# Reading substitutions at a nanobody interface

The starting design is a 122-residue nanobody, modelled with all three CDR loops against its target, a resolvase/invertase-type recombinase catalytic domain-containing protein from Kribbella. All structures and binding outcomes here are computed, and none has been measured.

Target sequence: MTSSELYGFLHEDAFTSARQADDARSRMAAFAERWDFRLTKVYAEVGGNASSAFEQLREAVNEHGVPVVVHSAAHLAPYGDVRTILNELEEPSGLPVMASEAY

Starting nanobody: QVQLQESGGGLVQAGGSLRLSCAVSGSTVSNYPMDWYRQAPGKQRELVASLFPNGRTNYADSVKGRFTITRDNAKNTVYLQMNSLKPEDTAVYYCHAVGLRATEEGEPTEYWGQGTQVTVSS

Modelled complex:
Amino acid sequence: MTSSELYGFLHEDAFTSARQADDARSRMAAFAERWDFRLTKVYAEVGGNASSAFEQLREAVNEHGVPVVVHSAAHLAPYGDVRTILNELEEPSGLPVMASEAY
Amino acid sequence: QVQLQESGGGLVQAGGSLRLSCAVSGSTVSNYPMDWYRQAPGKQRELVASLFPNGRTNYADSVKGRFTITRDNAKNTVYLQMNSLKPEDTAVYYCHAVGLRATEEGEPTEYWGQGTQVTVSS
Repeated sequence: MTSSELYGFLHEDAFTSARQADDARSRMAAFAERWDFRLTKVYAEVGGNASSAFEQLREAVNEHGVPVVVHSAAHLAPYGDVRTILNELEEPSGLPVMASEAY
Repeated sequence: QVQLQESGGGLVQAGGSLRLSCAVSGSTVSNYPMDWYRQAPGKQRELVASLFPNGRTNYADSVKGRFTITRDNAKNTVYLQMNSLKPEDTAVYYCHAVGLRATEEGEPTEYWGQGTQVTVSS
């Protein structure tokens, strides 16, 4: 049985340093490996580009039905009601959005 | 509240089979990695089987090839099929769920059932 795909999402400018952002990416990769996912794309929102990475994630999830891991649910807050967004991202794959922050 | 309830235990002869059920209420079973643990008299609780979020499974060496963990989302239930049972499998079996779901609020990191007794006679 081959590992299933996983998409990641994080908001890079939510971190106070490049090191914290790198640590978050490393935790996300470790999370995927621990739970036997293949982390094929990380959608990262960077400063100055309003919501384009999030919209790309949304479109890709709807098209391919790939489950999602976020750094934390707080990173979804800029785009609307977090509970609604979590449910929207869950529907195409049937797997709840997961979080790697505590990993 | 999330609650886990085991059933299906009982007395069975060595070489026999049992299927344990873990009914989940208060949430959907697909939200959690699910485990089965067991605890024999005088021993520490040990991991028996795991069902990962992506559907992969893992088993303790002592049960590999004999036990199978599965999930039925329509019934919101996780199963442990136990074949070729041995007296050494005698234990209380516990269902366990690990919370990995992203939430705005905190969520307990794990949930446990009350246990169901399996007794394998020689």

Numbering runs sequentially along each chain, without an antibody scheme. The binder's P33, F52, P53 and L100 gather around target W35, while binder N54 and R56 engage target D36. CDR3 forms backbone hydrogen bonds with target V97 and A99, and salt bridges with target R83 and E90. Each variant is built from the best design so far, the working design.

## L100→S

Problem: Is this binder improved by L100→S in CDR3?

Solution: It appears not; predicted binding worsens. Leucine rests against target F31 and W35 while its backbone bonds to target A99. The variant has no reliable pose, but a small polar serine probably covers those aromatic rings poorly.

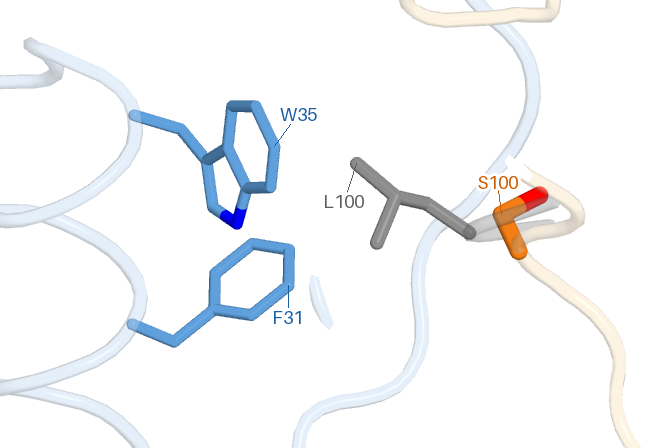
L100→S overlaid on the earlier pose near target F31 and W35, with the old side chain gray, the new orange and target residues blue. Only one of the repeated predictions is pictured each time, with dashes for its possible hydrogen bonds; some don't hold up in repeat predictions, and the text doesn't count them.

## A102→V

Problem: Does A102→V in CDR3 push affinity up or down?

Solution: Down, by prediction. Alanine lies against target V97 and M98, pairing backbones with V97. Valine's contacts are uncertain, though its branched side chain may crowd such a close approach.

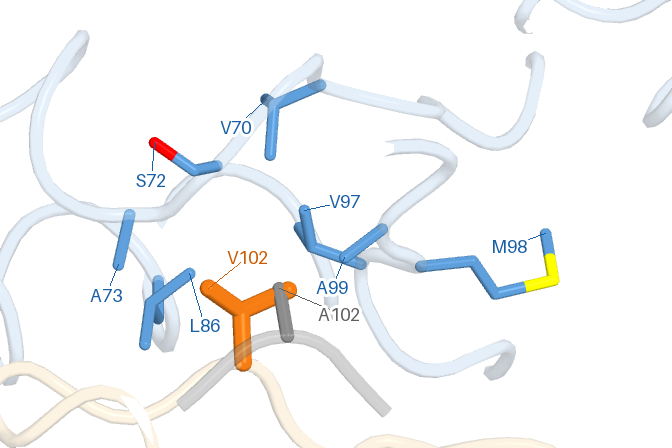
A102→V among target residues including L86, V97 and M98.

## F52→W

Problem: Which binds more tightly, the CDR2 variant F52→W or the working design?

Solution: The working design is expected to. Phenylalanine fits against target W35 and D36. Tryptophan keeps the aromatic character but may be too large, although the variant cannot be placed well enough to tell.

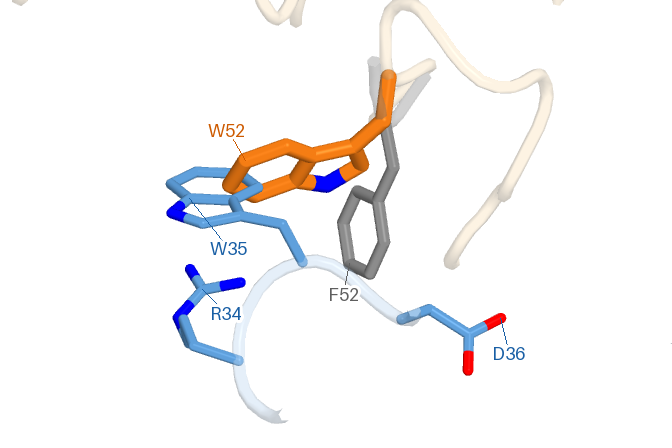
F52→W overlaid on the earlier pose beside target R34, W35 and D36.

## P33→K and P53→T

Problem: How would you rate P33→K in CDR1 together with P53→T in CDR2?

Solution: Most likely harmful, the prediction says. Both prolines touch target W35, and P53 also meets target F37. More polar, flexible replacements might spoil this patch or loosen the loops, but the pose is unresolved and neither substitution can be singled out.

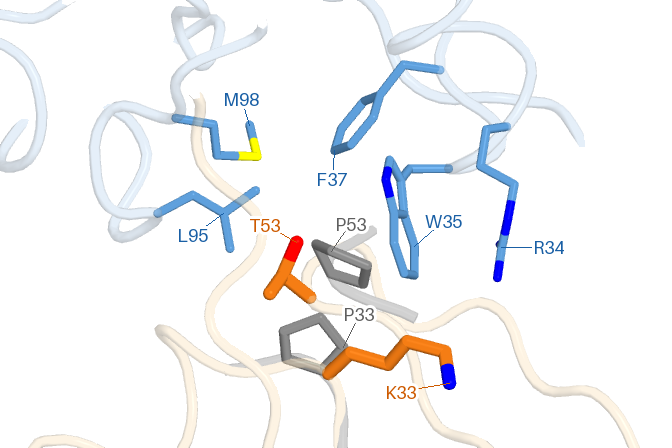
P33→K and P53→T overlaid on the earlier pose near target W35 and F37.

## S30→D and T103→I

Problem: With S30→D in CDR1 and T103→I in CDR3, does the binder hold on as well as before?

Solution: No, its modelled grip weakens. S30 only grazes target L95, and T103 brushes target A73 and L86. These faint contacts do not explain the loss, and the variant offers no dependable new ones.

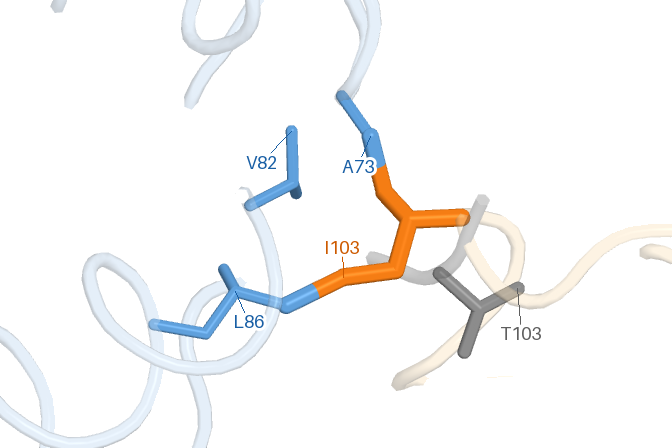
T103→I beside target A73, V82 and L86.

## P33→F and F52→N

Problem: In which direction do P33→F and F52→N shift affinity?

Solution: Downward; predicted affinity drops. Both original residues lean on target W35. The pair adds a ring to CDR1 and removes one from CDR2, leaving no clear binding arrangement; either change could disturb the fit.

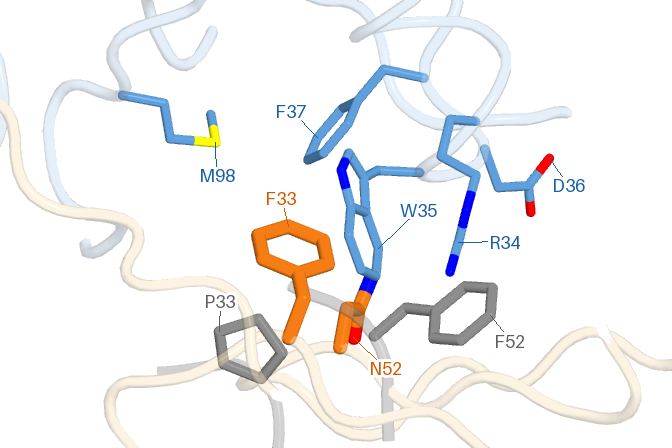
P33→F and F52→N near target W35, D36 and F37.

## R56→N

Problem: Does R56→N in CDR2 improve the binder?

Solution: It appears not; computed binding stays about the same. Arginine forms a salt bridge with target D36 and a hydrogen bond to the backbone of target M1. Asparagine loses both but stays against D36 and hydrogen-bonds to it, which may compensate. Binder N31 also loses contact with target P96. The working design keeps R56.

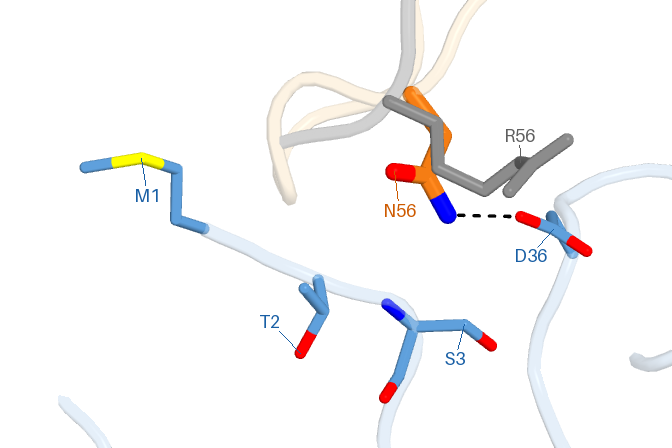
R56→N with target M1, T2, S3 and D36.

## R101→W and E104→F

Problem: Would you expect R101→W and E104→F in CDR3 to move affinity up or down?

Solution: Down, according to the calculation. R101 pairs with target E90 and touches target P96, while E104 lies against target V82. The variant's placement is uncertain. Tryptophan cannot keep the salt bridge, but bulk at either position could also be responsible.

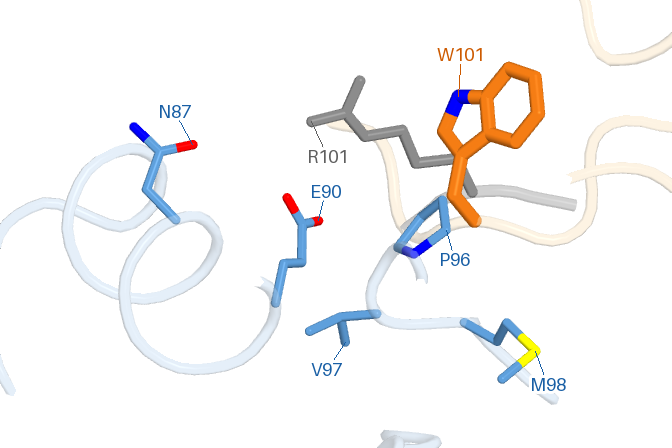
R101→W near target N87, E90 and P96.

## P33→F

Problem: Compare P33→F alone with the working design: which binds more tightly?

Solution: The working design, by prediction. Phenylalanine here is thus unfavorable even with binder F52 intact. No trustworthy pose emerges, but proline's compact, rigid ring may suit the space beside target W35 better than a large side chain.

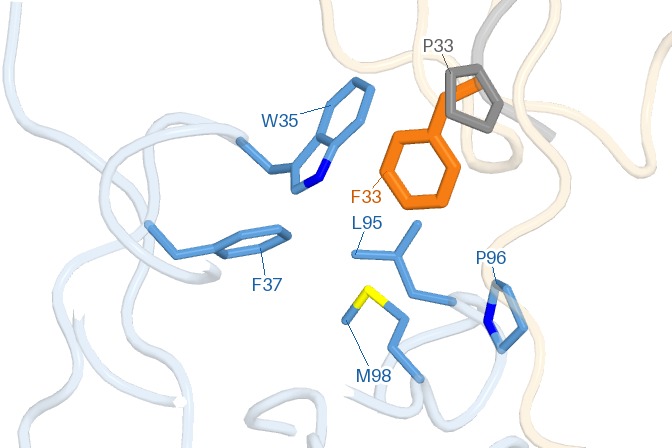
P33→F near target W35, F37 and M98.

## R56→K

Problem: How does R56→K rate as a change to binding?

Solution: It is predicted to be harmful. Lysine keeps the positive charge facing target D36, yet the variant finds no convincing pose. Since neutral asparagine is tolerated, hydrogen-bond geometry may matter more here than charge.

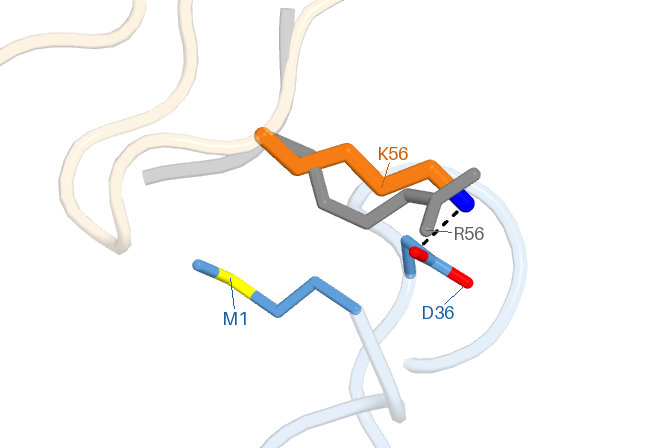
R56→K beside target M1 and D36.

## R56→K and R101→K

Problem: Does a variant with R56→K and R101→K still hold the target as well?

Solution: No, it is expected to hold less well. The arginines form salt bridges with target D36 and E90, and whether the lysines do is unresolved. R56→K already hurts alone, so this says little about position 101.

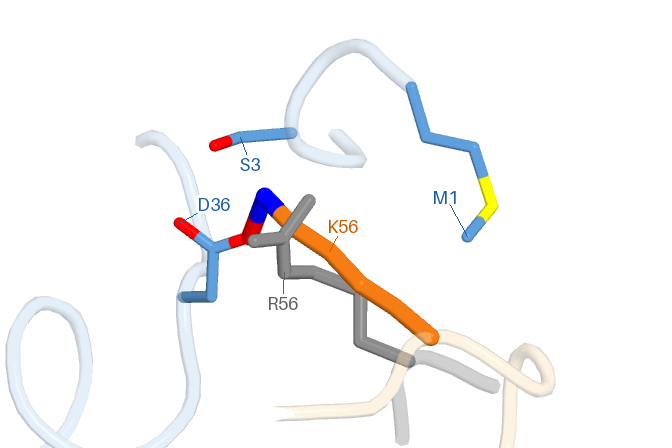
R56→K with target M1, S3 and D36.

## T103→S and G106→P

Problem: Which way do T103→S and G106→P in CDR3 shift affinity?

Solution: Neither way; predicted affinity is about unchanged. Serine keeps a glancing contact with target A73 and loses one with target L86. Position 106 makes no lasting contact as glycine or proline. Both positions seem peripheral, and neither substitution is kept.

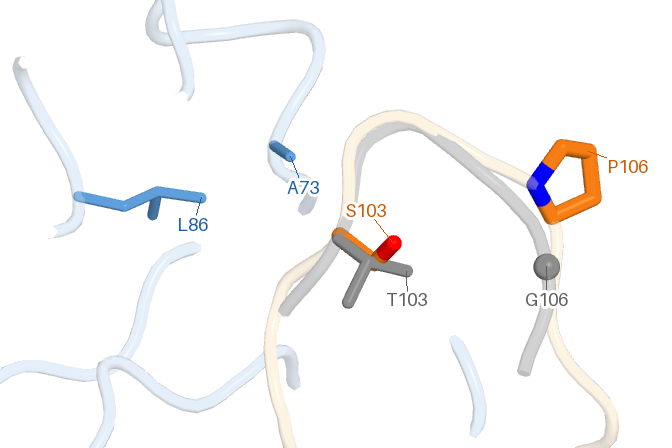
T103→S and G106→P with target A73 and L86.

## S30→R and T109→N

Problem: Is the binder improved by S30→R in CDR1 with T109→N in CDR3?

Solution: It appears so; predicted binding strengthens. Where serine only skims target L95, the longer arginine hydrogen-bonds to the backbone of target G94. Position 109 goes from no steady contact to brushing the target's A102, and binder N54 gains a hydrogen bond to target D36. The added bonds plausibly help, though neither substitution is tested alone. Both enter the working design.

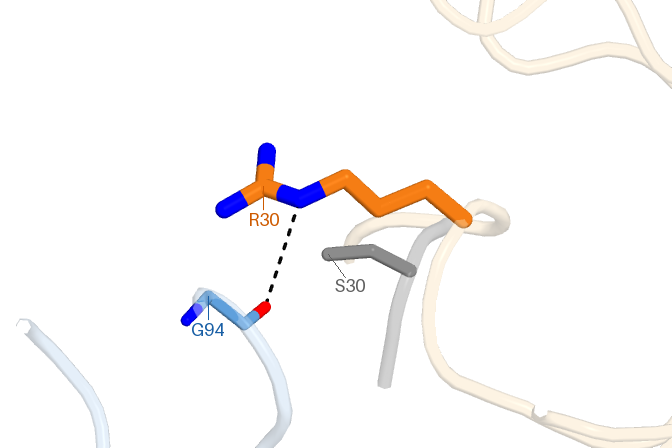
S30→R beside target G94.

## F52→I and R56→I

Problem: Do F52→I and R56→I push affinity up or down?

Solution: Far down, in the prediction. F52 covers target W35 and D36, and R56 bonds to target D36 and M1. The new contacts cannot be assigned, but isoleucine offers neither a flat ring nor a polar tip, so CDR2 may lose both kinds of interaction.

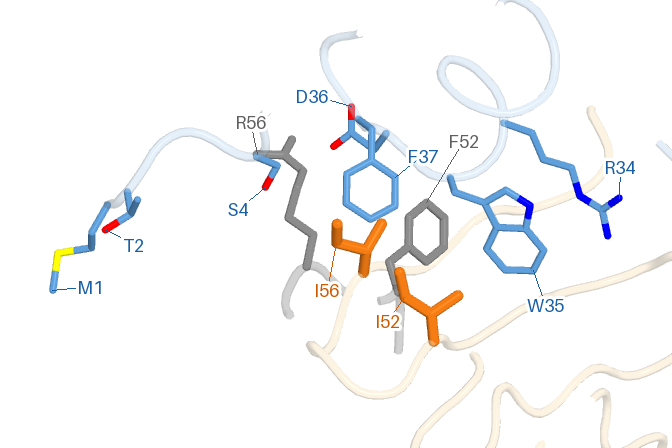
F52→I and R56→I near target M1, W35 and D36.

## R30→S and R56→W

Problem: Which binds more tightly, the working design or its variant with R30→S and R56→W?

Solution: The working design, by a wide computed margin. Restoring serine removes the side chain that reaches target G94, while bulky tryptophan cannot form a salt bridge with target D36. Both may contribute, though no firm pose confirms it.

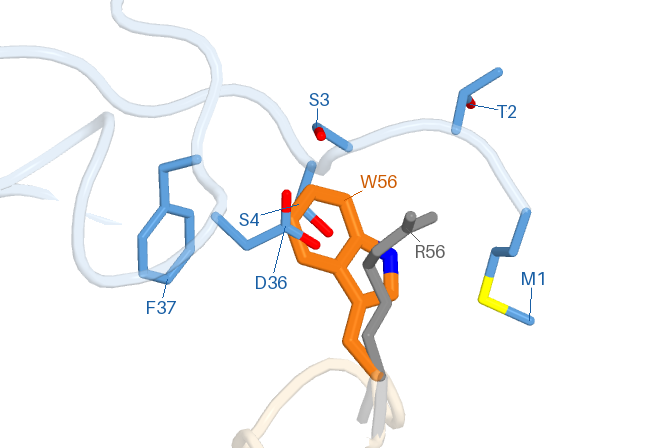
R56→W overlaid on the earlier pose near target M1, D36 and F37.

## P53→L

Problem: How would you rate P53→L in CDR2?

Solution: Most likely beneficial, as modelled. Proline touches target W35 and F37, whereas leucine settles against target P96 and M98. Its longer nonpolar side chain seems to suit this neighboring hydrophobic stretch, a reach that the threonine tried earlier lacks. L53 is carried forward.

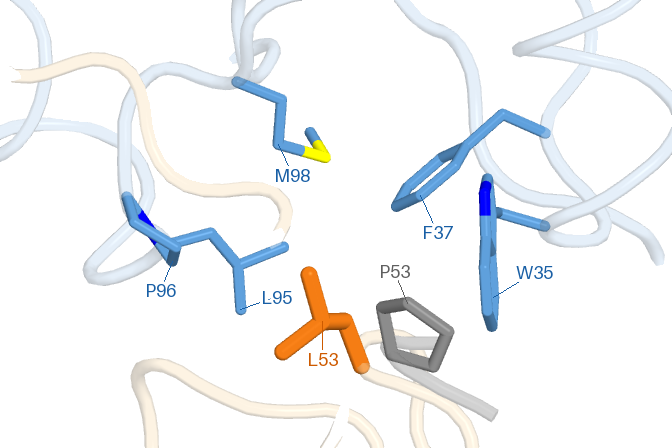
P53→L among target W35, F37, L95, P96 and M98.

## G99→N

Problem: With G99→N in CDR3, does the binder hold on as well as before?

Solution: Yes, and it is predicted to hold even better. Neither residue contacts the target consistently, so direct contacts do not explain the gain. Elsewhere, binder L53 picks up target L95 and binder N31 leaves target P96. Replacing flexible glycine may subtly reshape the loop. N99 is kept.

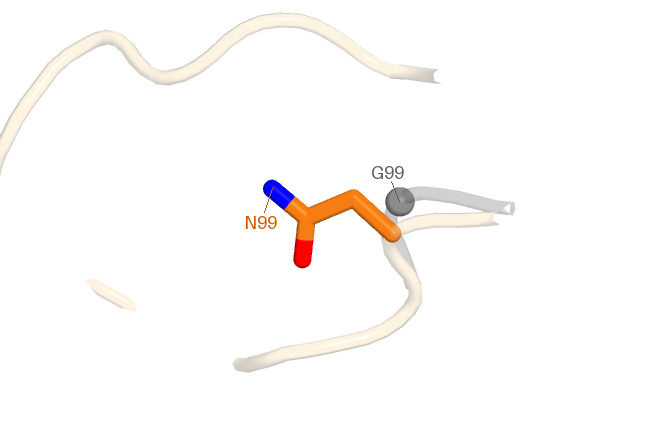
G99→N, with no target residue close enough to be drawn.

## What the target favors

The best design carries S30→R, P53→L, G99→N and T109→N. It has a confidently modelled interface and is predicted to bind far better than the start.

Final nanobody: QVQLQESGGGLVQAGGSLRLSCAVSGSTVRNYPMDWYRQAPGKQRELVASLFLNGRTNYADSVKGRFTITRDNAKNTVYLQMNSLKPEDTAVYYCHAVNLRATEEGEPNEYWGQGTQVTVSS

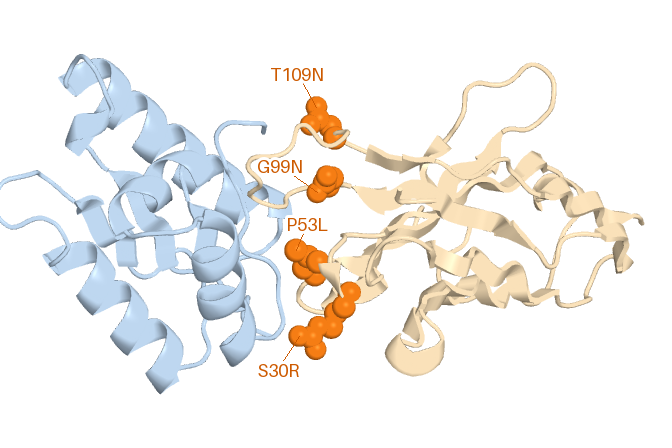
The final complex, with the target pale blue, the binder pale orange and side chains that differ from the start as orange spheres.

The predictions favor a closely fitted nonpolar center: compact P33, aromatic F52 and hydrophobic L100 around target W35, with leucine at binder position 53 reaching target L95 and M98. They also favor a small alanine at binder position 102, which joins L100 in backbone pairing with target V97 and A99.

Around that center, the favored design places polar partners: binder R30 at the backbone of target G94, binder N54 and R56 at target D36, and binder E105 at target R83. Asparagine is tolerated at binder position 56 and preferred to glycine at 99.

The predictions argue against extra bulk at binder positions 33, 52 and 102, serine at 100, and lysine as a stand-in for arginine at 56.